# Substitutions in a minibinder against a DUF1643 domain-containing protein

An arginine on a surface loop is the landmark of this site, with a tyrosine, a glutamate and a phenylalanine of the starting binder gathered around it. The target is a bacterial DUF1643 domain-containing protein, possibly a single domain of it, and the binder is a helical miniprotein of 63 residues.

Target sequence: MAMVSEMESGAIFSEDRDYRYVLWRKWDSGFLFGEKDRGKVVAFHGLNPSTADERKNDPTVTRWIGYAKAWGFTAMFVVNLFGLRSTFPEGLYQALEHGKDPVGPENDRWIREISEKVALNVACWGVHGGFMDRGKAVREMVPGFHVLGLTREGFPKHPLRQRKDLKPVEWR

Starting binder: MKSYEKLLAKMAKKVKTKEEAYELIVDLAGPDVSEETFKQFDGKSDKEIKELAEKLFKKYINR

Computed backbone of the complex, before any changes:
């Protein structure tokens, strides 16, 4: 019989599944999330969802799990500047151009709720965080961010292809 | 050219390291870009890294 920490995963989508507002993974041997979790929880803030869902990881989610485990956390949440699912950054710009909201109507609510419940918030959204001023807006919602580092342009680095031994640093 | 493409073009001109090239590619193509795209930088000199990054930028902009 599999333990909860090996199997607990999920996501919250809009009804039409065009938006993914939250994704979570828990790998500790404890029970499901409760009002007060025994373990430490981290939230990663990405640009937008790609292919990961309730059970399936994508390369970014896999790298985030690796960091969270290395830092001593027992679970993670993923939230995003934009809730719209797209495998390409261009999809966000094209959505707006064609009259579709790339943020999603529930996205800010979930960012606020998740960011208040975790021990650490890590920003990883890259240079497209400038689109619609979303990076600035979300930074104002969250009590404080850490980053893996900043790009030359001053944006939080994406986790893919970064060194596996990075530690989060405060984003001042 | 769209405004974000102008930003990415400026970033492409400033690429000096393999790590900076990886960041550019993720910003161009998204996080699901194939492993083979990143492997193109294996064994490259600094000059070759810069040239390849600019080539990939042009490829993605012209898609």
């Amino acid at each position: 019989m599999a333990m909860v920490s090996e199997m607990e995963s999920g996501a919250i989508f809009s009804e039409d599944r065009d938006y993914r507002y939250v994704l979570w993974r828990k790998w500790d041997s404890g029970f499901l999330f409760g009002e007060k979790d025994r373990g430490k929880v981290v939230a990663f803030h990405g640009l937008n969802p790609s292919t990961a869902d309730e059970r399936k990881n994508d390369p970014t989610v896999t790298r985030w799990i690796g960091y969270a485990k290395a830092w001593g956390f027992t679970a993670m949440f993923v939230v995003n500047l934009f809730g719209l699912r797209s495998t390409f950054p261009e999809g966000l710009y094209q959505a707006l151009e064609h009259g579709k909201d790339p943020v999603g109507p529930e996205n800010d609510r979930w960012i606020r709720e998740i960011s208040e419940k975790v021990a650490l918030n890590v920003a990883c959204w890259g240079v497209h965080g400038g689109f619609m001023d979303r990076g600035k807006a979300v930074r104002e919602m969250v009590p404080g961010f850490h980053v893996l580092g900043l790009t030359r342009e001053g944006f939080p680095k994406h986790p893919l292809r970064q060194r596996k031994d990075l530690k989060p640093v405060e984003w001042r | 050219m769209k405004s974000y493409e102008k930003l990415l073009a400026k970033m492409a001109k400033k690429v000096k390291t393999k790590e900076e090239a990886y960041e550019l590619i993720v910003d161009l193509a998204g996080p699901d870009v194939s492993e083979e795209t990143f492997k193109q930088f294996d064994g490259k000199s600094d000059k070759e890294i810069k040239e390849l990054a600019e080539k990939l930028f042009k490829k993605y902009i012209n898609r």

All structures and binding outcomes here are computed, and none rests on an experiment. Each design makes one substitution in the incumbent, meaning the best binder so far.

## Design 1: p.Tyr4Asp

The predicted call on p.Tyr4Asp is that it greatly reduces binding. In helix 1 of the starting binder, Tyr4 lies against the target's Tyr93 and His128, whereas the variant has no reliable placement on the target. A short, charged aspartate probably cannot replace the broad face that tyrosine offers these rings. The starting binder remains the incumbent.

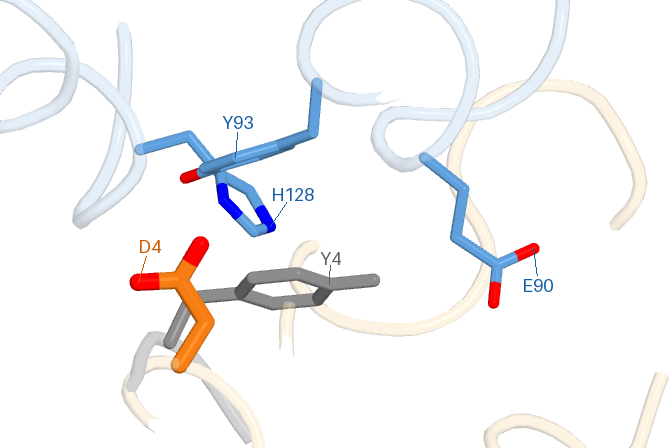
Close-up of p.Tyr4Asp laid onto the incumbent's pose, with the old side chain gray, the new one orange, and target Glu90, Tyr93 and His128 blue. Throughout, dashed lines are the polar contacts of just the one model drawn; some don't hold up in repeat predictions, and the text doesn't count them.

## Design 2: p.Val26Lys

The modelled interaction between the target and the p.Val26Lys variant suffers badly. Val26, in binder helix 2, nestles against target His158 and Leu160. With lysine, no convincing complex forms, plausibly because a long, charged side chain is hard to accommodate where a compact hydrophobic one fits. Valine stays.

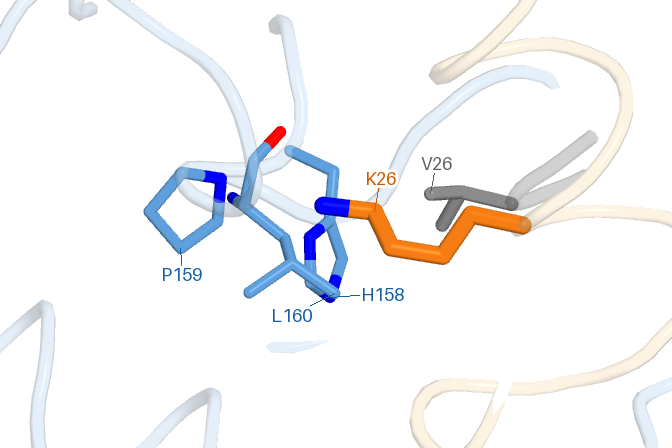
The p.Val26Lys variant laid onto the incumbent's pose, beside target His158, Pro159 and Leu160.

## Design 3: p.Phe38Val

The p.Phe38Val substitution is predicted to render the binder far less potent than the incumbent. From helix 3, the binder's Phe38 rests on target Leu160 and on Arg161, the landmark arginine. The valine variant cannot be placed with confidence, which suggests that its small, branched side chain falls short of this loop. Phenylalanine is kept.

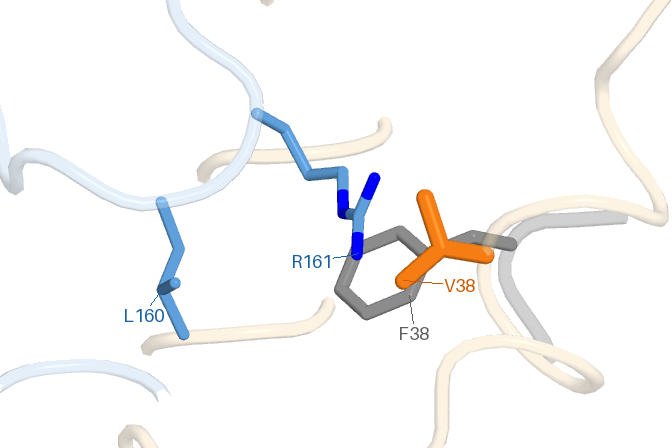
The p.Phe38Val substitution with target Leu160 and Arg161.

## Design 4: p.Glu23Trp

For p.Glu23Trp, the prediction is reduced binding. Glu23, in binder helix 2, lies along target Lys157 and forms a salt bridge with it. Tryptophan leaves the binding mode uncertain. It removes the charge, but the difficulty may lie more in fitting a bulky indole beside this polar loop. The incumbent is unchanged.

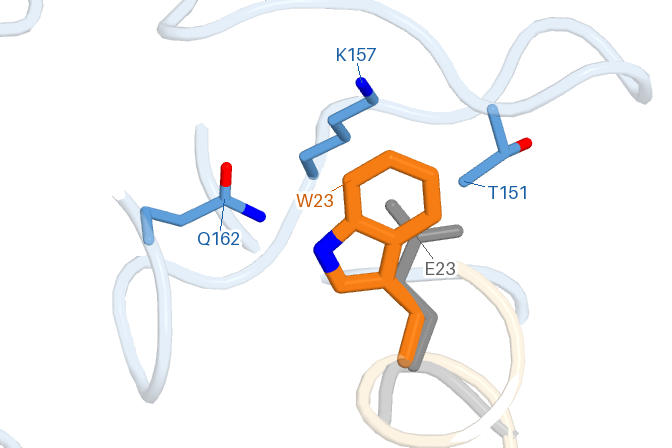
The p.Glu23Trp substitution near target Thr151, Lys157 and Gln162.

## Design 5: p.Gly30Lys

With p.Gly30Lys, the computed interaction suffers severely. Gly30, in the binder loop after helix 2, only grazes target Thr87 and Pro89, and the variant finds no dependable fit. Such faint contacts do not explain the loss. There may be no room for a long side chain, or the loop may need backbone angles that glycine adopts most easily. Glycine stays.

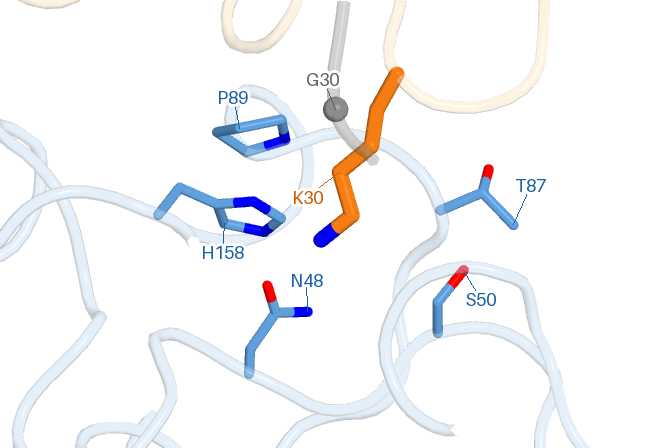
The p.Gly30Lys substitution among target Asn48, Ser50, Thr87, Pro89 and His158.

## Design 6: p.Leu28Tyr

Relative to the incumbent, p.Leu28Tyr is expected to make a much weaker binder. Leu28, in binder helix 2, has only a glancing contact with target Pro89, yet the variant lacks a well-defined position on the target. The contacts offer little explanation, though the larger ring might disturb the binder's own packing. The substitution is dropped.

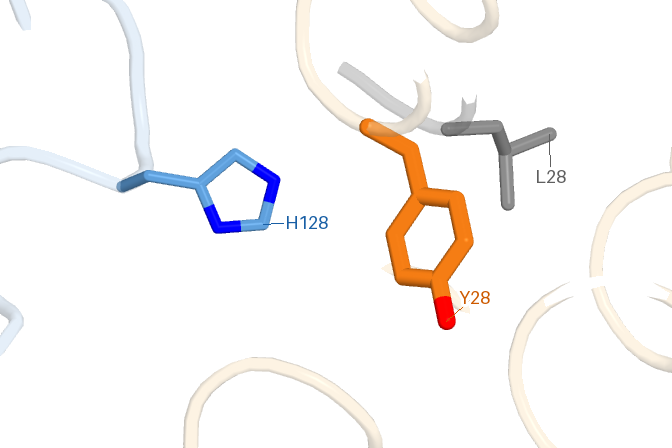
The p.Leu28Tyr substitution with target His128.

## Design 7: p.Glu23His

The predicted call on p.Glu23His is that binding stays about the same. Histidine still leans on target Lys157 and trades the salt bridge for a hydrogen bond to target Gln162, so the bridge appears replaceable. Elsewhere, binder Val26 and Phe38 lose touch with target Leu160. Binder Lys14 gives up its backbone hydrogen bond to target Arg152, which the binder's like-charged Lys16 now approaches. With no net gain, the incumbent keeps Glu23.

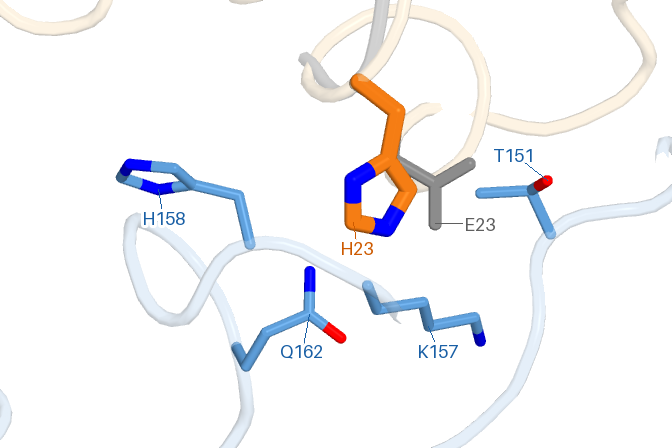
The p.Glu23His substitution beside target Thr151, Lys157, His158 and Gln162.

## Design 8: p.Ser3Glu

The modelled interaction between the target and the p.Ser3Glu variant benefits. Ser3, in binder helix 1, makes no lasting contact, while glutamate reaches target Tyr93 and Phe131. It forms no salt bridge, so its length may matter more than its charge. Binder Met1 also settles against target Glu90 and Gln94 and makes a backbone hydrogen bond to Glu97. This design becomes the incumbent, carrying Glu3 forward.

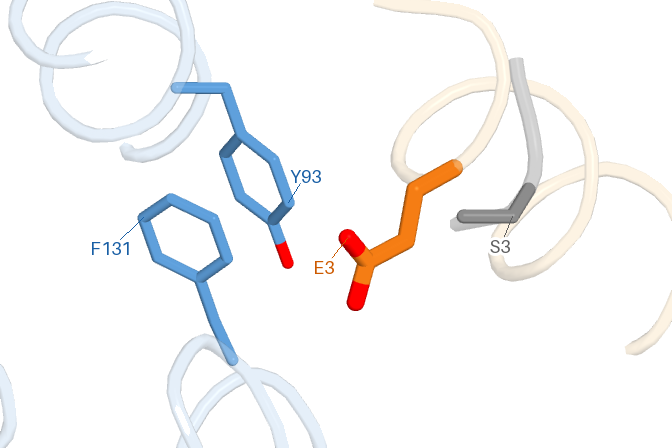
The p.Ser3Glu substitution with target Tyr93 and Phe131.

## Design 9: p.Lys18Gln

The p.Lys18Gln substitution is predicted to leave the binder about as potent as the incumbent. Neither residue at this helix 2 position holds a contact with the target. Binder Glu19 gains a salt bridge to target Lys157, while binder Met1 lets go of target Glu90, Gln94 and Glu97. These shifts may cancel, or each may count for little. Lys18 is retained.

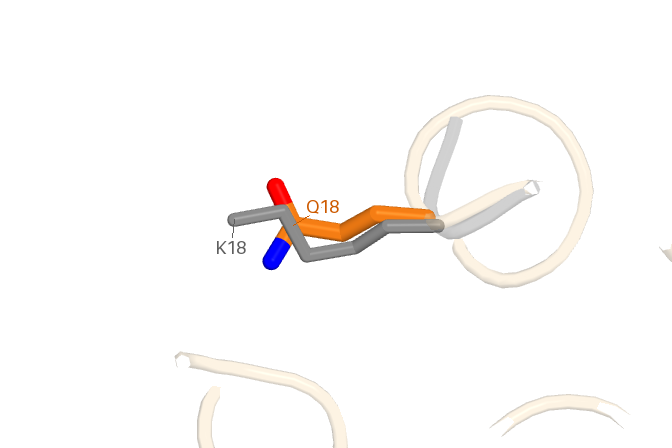
The p.Lys18Gln substitution, with no target residue near enough to draw.

## Design 10: p.Tyr4Leu

For p.Tyr4Leu, the prediction is sharply reduced binding. The incumbent's Tyr4 touches target Glu90 as well as Tyr93 and His128, and with leucine no trustworthy arrangement emerges. Hydrophobicity alone seems insufficient for a patch that probably needs the reach and flatness of the tyrosine ring. Tyr4 stays.

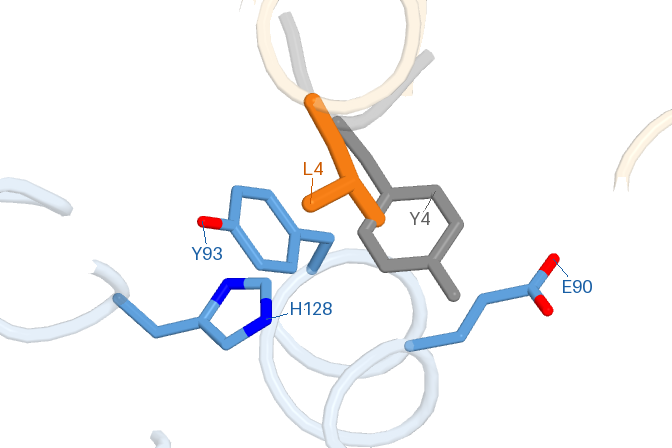
The p.Tyr4Leu substitution beside target Glu90, Tyr93 and His128.

## Design 11: p.Tyr4Gln

The computed interaction suffers heavily with p.Tyr4Gln. Glutamine still meets target Tyr93 but misses Glu90 and His128. Its neighbours loosen too: binder Glu3 leaves target Tyr93, and binder Met1 leaves target Gln94 and Glu97. New packing of binder Leu7 on target Glu153, and of binder Glu23 on target Lys157, does not compensate. The tyrosine, which is kept, may anchor this whole end of helix 1.

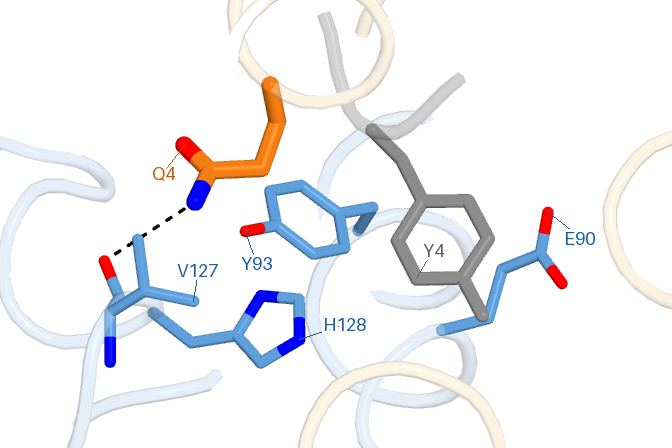
The p.Tyr4Gln substitution with target Glu90, Tyr93, Val127 and His128.

## Design 12: p.Lys16Tyr

Compared with the incumbent, p.Lys16Tyr is expected to render the binder far less potent. Lys16 sits in the binder loop between helices 1 and 2 without a persistent target contact, yet the variant's placement becomes unreliable. The contacts do not account for this, although an effect on the loop's shape is possible. Lysine remains.

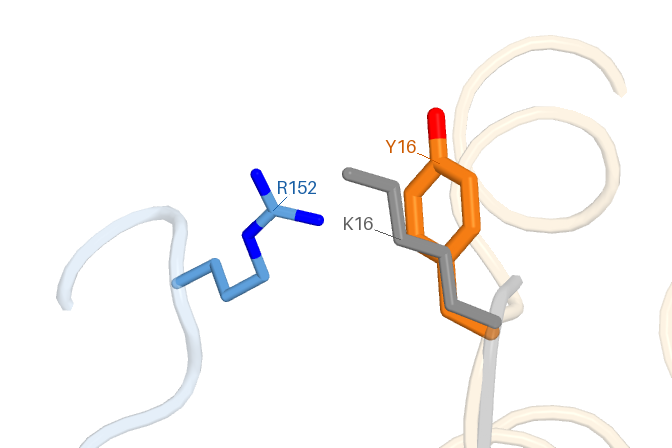
The p.Lys16Tyr substitution with target Arg152.

## Design 13: p.Asp27Lys

The predicted call on p.Asp27Lys is a large loss of binding. Asp27, in binder helix 2, sits against target Val127 and makes a backbone hydrogen bond with target His128. The lysine variant yields no credible complex. Being longer, positive and unable to accept a hydrogen bond, its side chain is probably a poor match for this close approach. The incumbent stands.

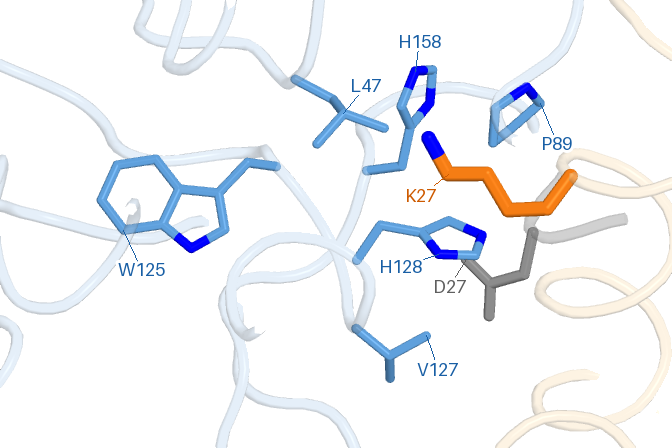
The p.Asp27Lys variant laid onto the incumbent's pose, among target residues including Trp125, Val127, His128 and His158.

## Design 14: p.Asp27Leu

The modelled interaction between the target and the p.Asp27Leu variant suffers greatly. Leucine branches much as aspartate does and could in principle suit target Val127, but no settled binding mode is found. This points to the polar end of binder Asp27, and its hydrogen bond with target His128, as the likely requirement. Aspartate stays.

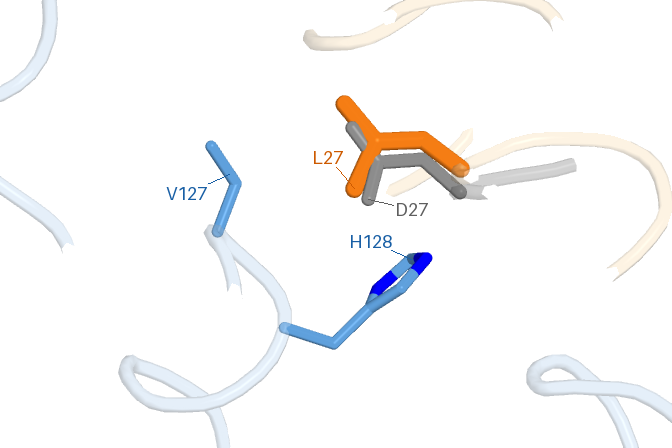
The p.Asp27Leu substitution beside target Val127 and His128.

## Design 15: p.Phe38Tyr

The p.Phe38Tyr substitution is predicted to make the binder less potent than the incumbent. The ring keeps its contact with target Arg161 but leaves Leu160. Binder Pro31 gains target His158, while binder Met1 loses target Gln94 and Glu97 and binder Glu3 loses target Tyr93. Design 7 tolerates losing Leu160, so the cost here may come from the added hydroxyl shifting the binder more widely. Phe38 is kept.

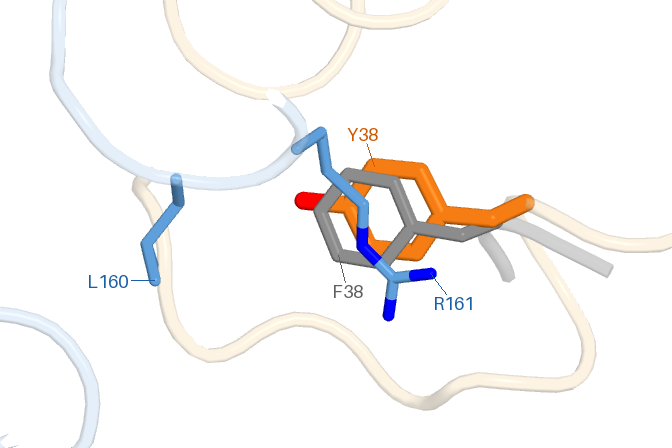
The p.Phe38Tyr substitution with target Leu160 and Arg161.

## Design 16: p.Asp27Ile

For p.Asp27Ile, the prediction is much weaker binding. Where binder Asp27 engages target Val127 and His128, isoleucine gives no clear docking arrangement. Like lysine and leucine, it lacks a side-chain hydrogen-bond acceptor, which strengthens the inference that this spot needs one. The substitution is discarded.

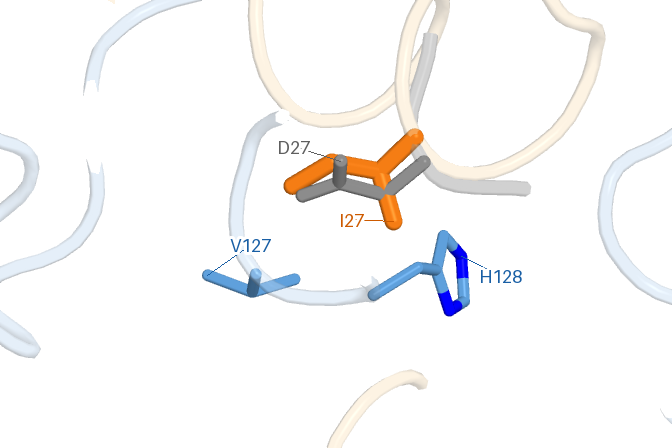
The p.Asp27Ile substitution next to target Val127 and His128.

## Design 17: p.Pro31Asp

With p.Pro31Asp, the computed interaction benefits greatly. Pro31, in the binder loop after helix 2, simply rests on target Ser50 and Thr60. Aspartate stays against Thr60 and hydrogen-bonds to it through both side chain and backbone, including a backbone-to-backbone link, and it also bonds to target His158.

Replacing proline frees a backbone NH and here adds a carboxylate, which together probably enable this network. The gain apparently outweighs the like charge of target Asp58 nearby. This design, with Glu3 and Asp31, becomes the incumbent.

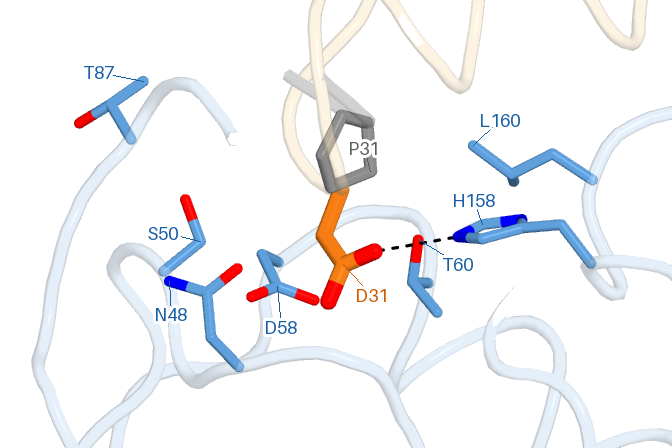
The p.Pro31Asp substitution among target residues including Ser50, Asp58, Thr60 and His158.

## Design 18: p.Tyr22Trp

Relative to the incumbent, p.Tyr22Trp is expected to render the binder far less potent. Tyr22, in binder helix 2, both lies against target Arg161 and hydrogen-bonds to it, whereas tryptophan keeps only the packing. Binder Asp31 also loses its packing and backbone bonds with target Thr60, touching Ser50 and Pro59 instead. The larger ring may displace the binder enough to spoil that network, and a salt bridge from binder Glu23 to target Lys157 does not make up for it. Tyr22 stays.

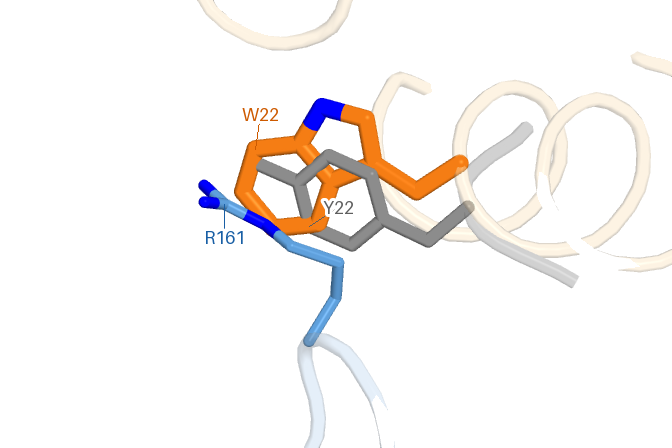
The p.Tyr22Trp substitution with target Arg161.

## The final design and what the target favors

Design 17 is the best overall. It carries p.Ser3Glu and p.Pro31Asp, has a confidently modelled interface, and is predicted to bind far better than the starting binder.

Final binder: MKEYEKLLAKMAKKVKTKEEAYELIVDLAGDDVSEETFKQFDGKSDKEIKELAEKLFKKYINR

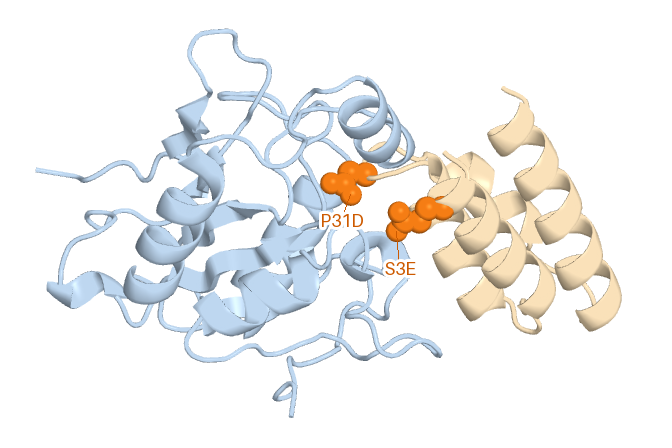
The whole final complex, with the target pale blue, the binder pale orange, and the substituted Glu3 and Asp31 side chains as orange spheres.

The predictions favor specific aromatic side chains in the binder: Tyr4 against target Tyr93 and His128, and Tyr22 and Phe38 around target Arg161. They also favor a compact, hydrophobic Val26 by target His158, and short hydrogen-bond acceptors at binder positions 27 and 31, where aspartates engage target His128 and Thr60 respectively. Glutamate at binder position 3 extends the interface over target Tyr93 and Phe131. There is some freedom at binder position 23, which takes glutamate or histidine, and at 18, which takes lysine or glutamine.

On the same computed evidence, a binder should avoid losing the rings at 4 and 38, enlarging those at 22 and 38, and placing tryptophan at 23, lysine at 26 or 27, or an aliphatic side chain at 27. Its Lys16, Leu28 and Gly30 are also best kept, since little contact with the target does not make a position free to change.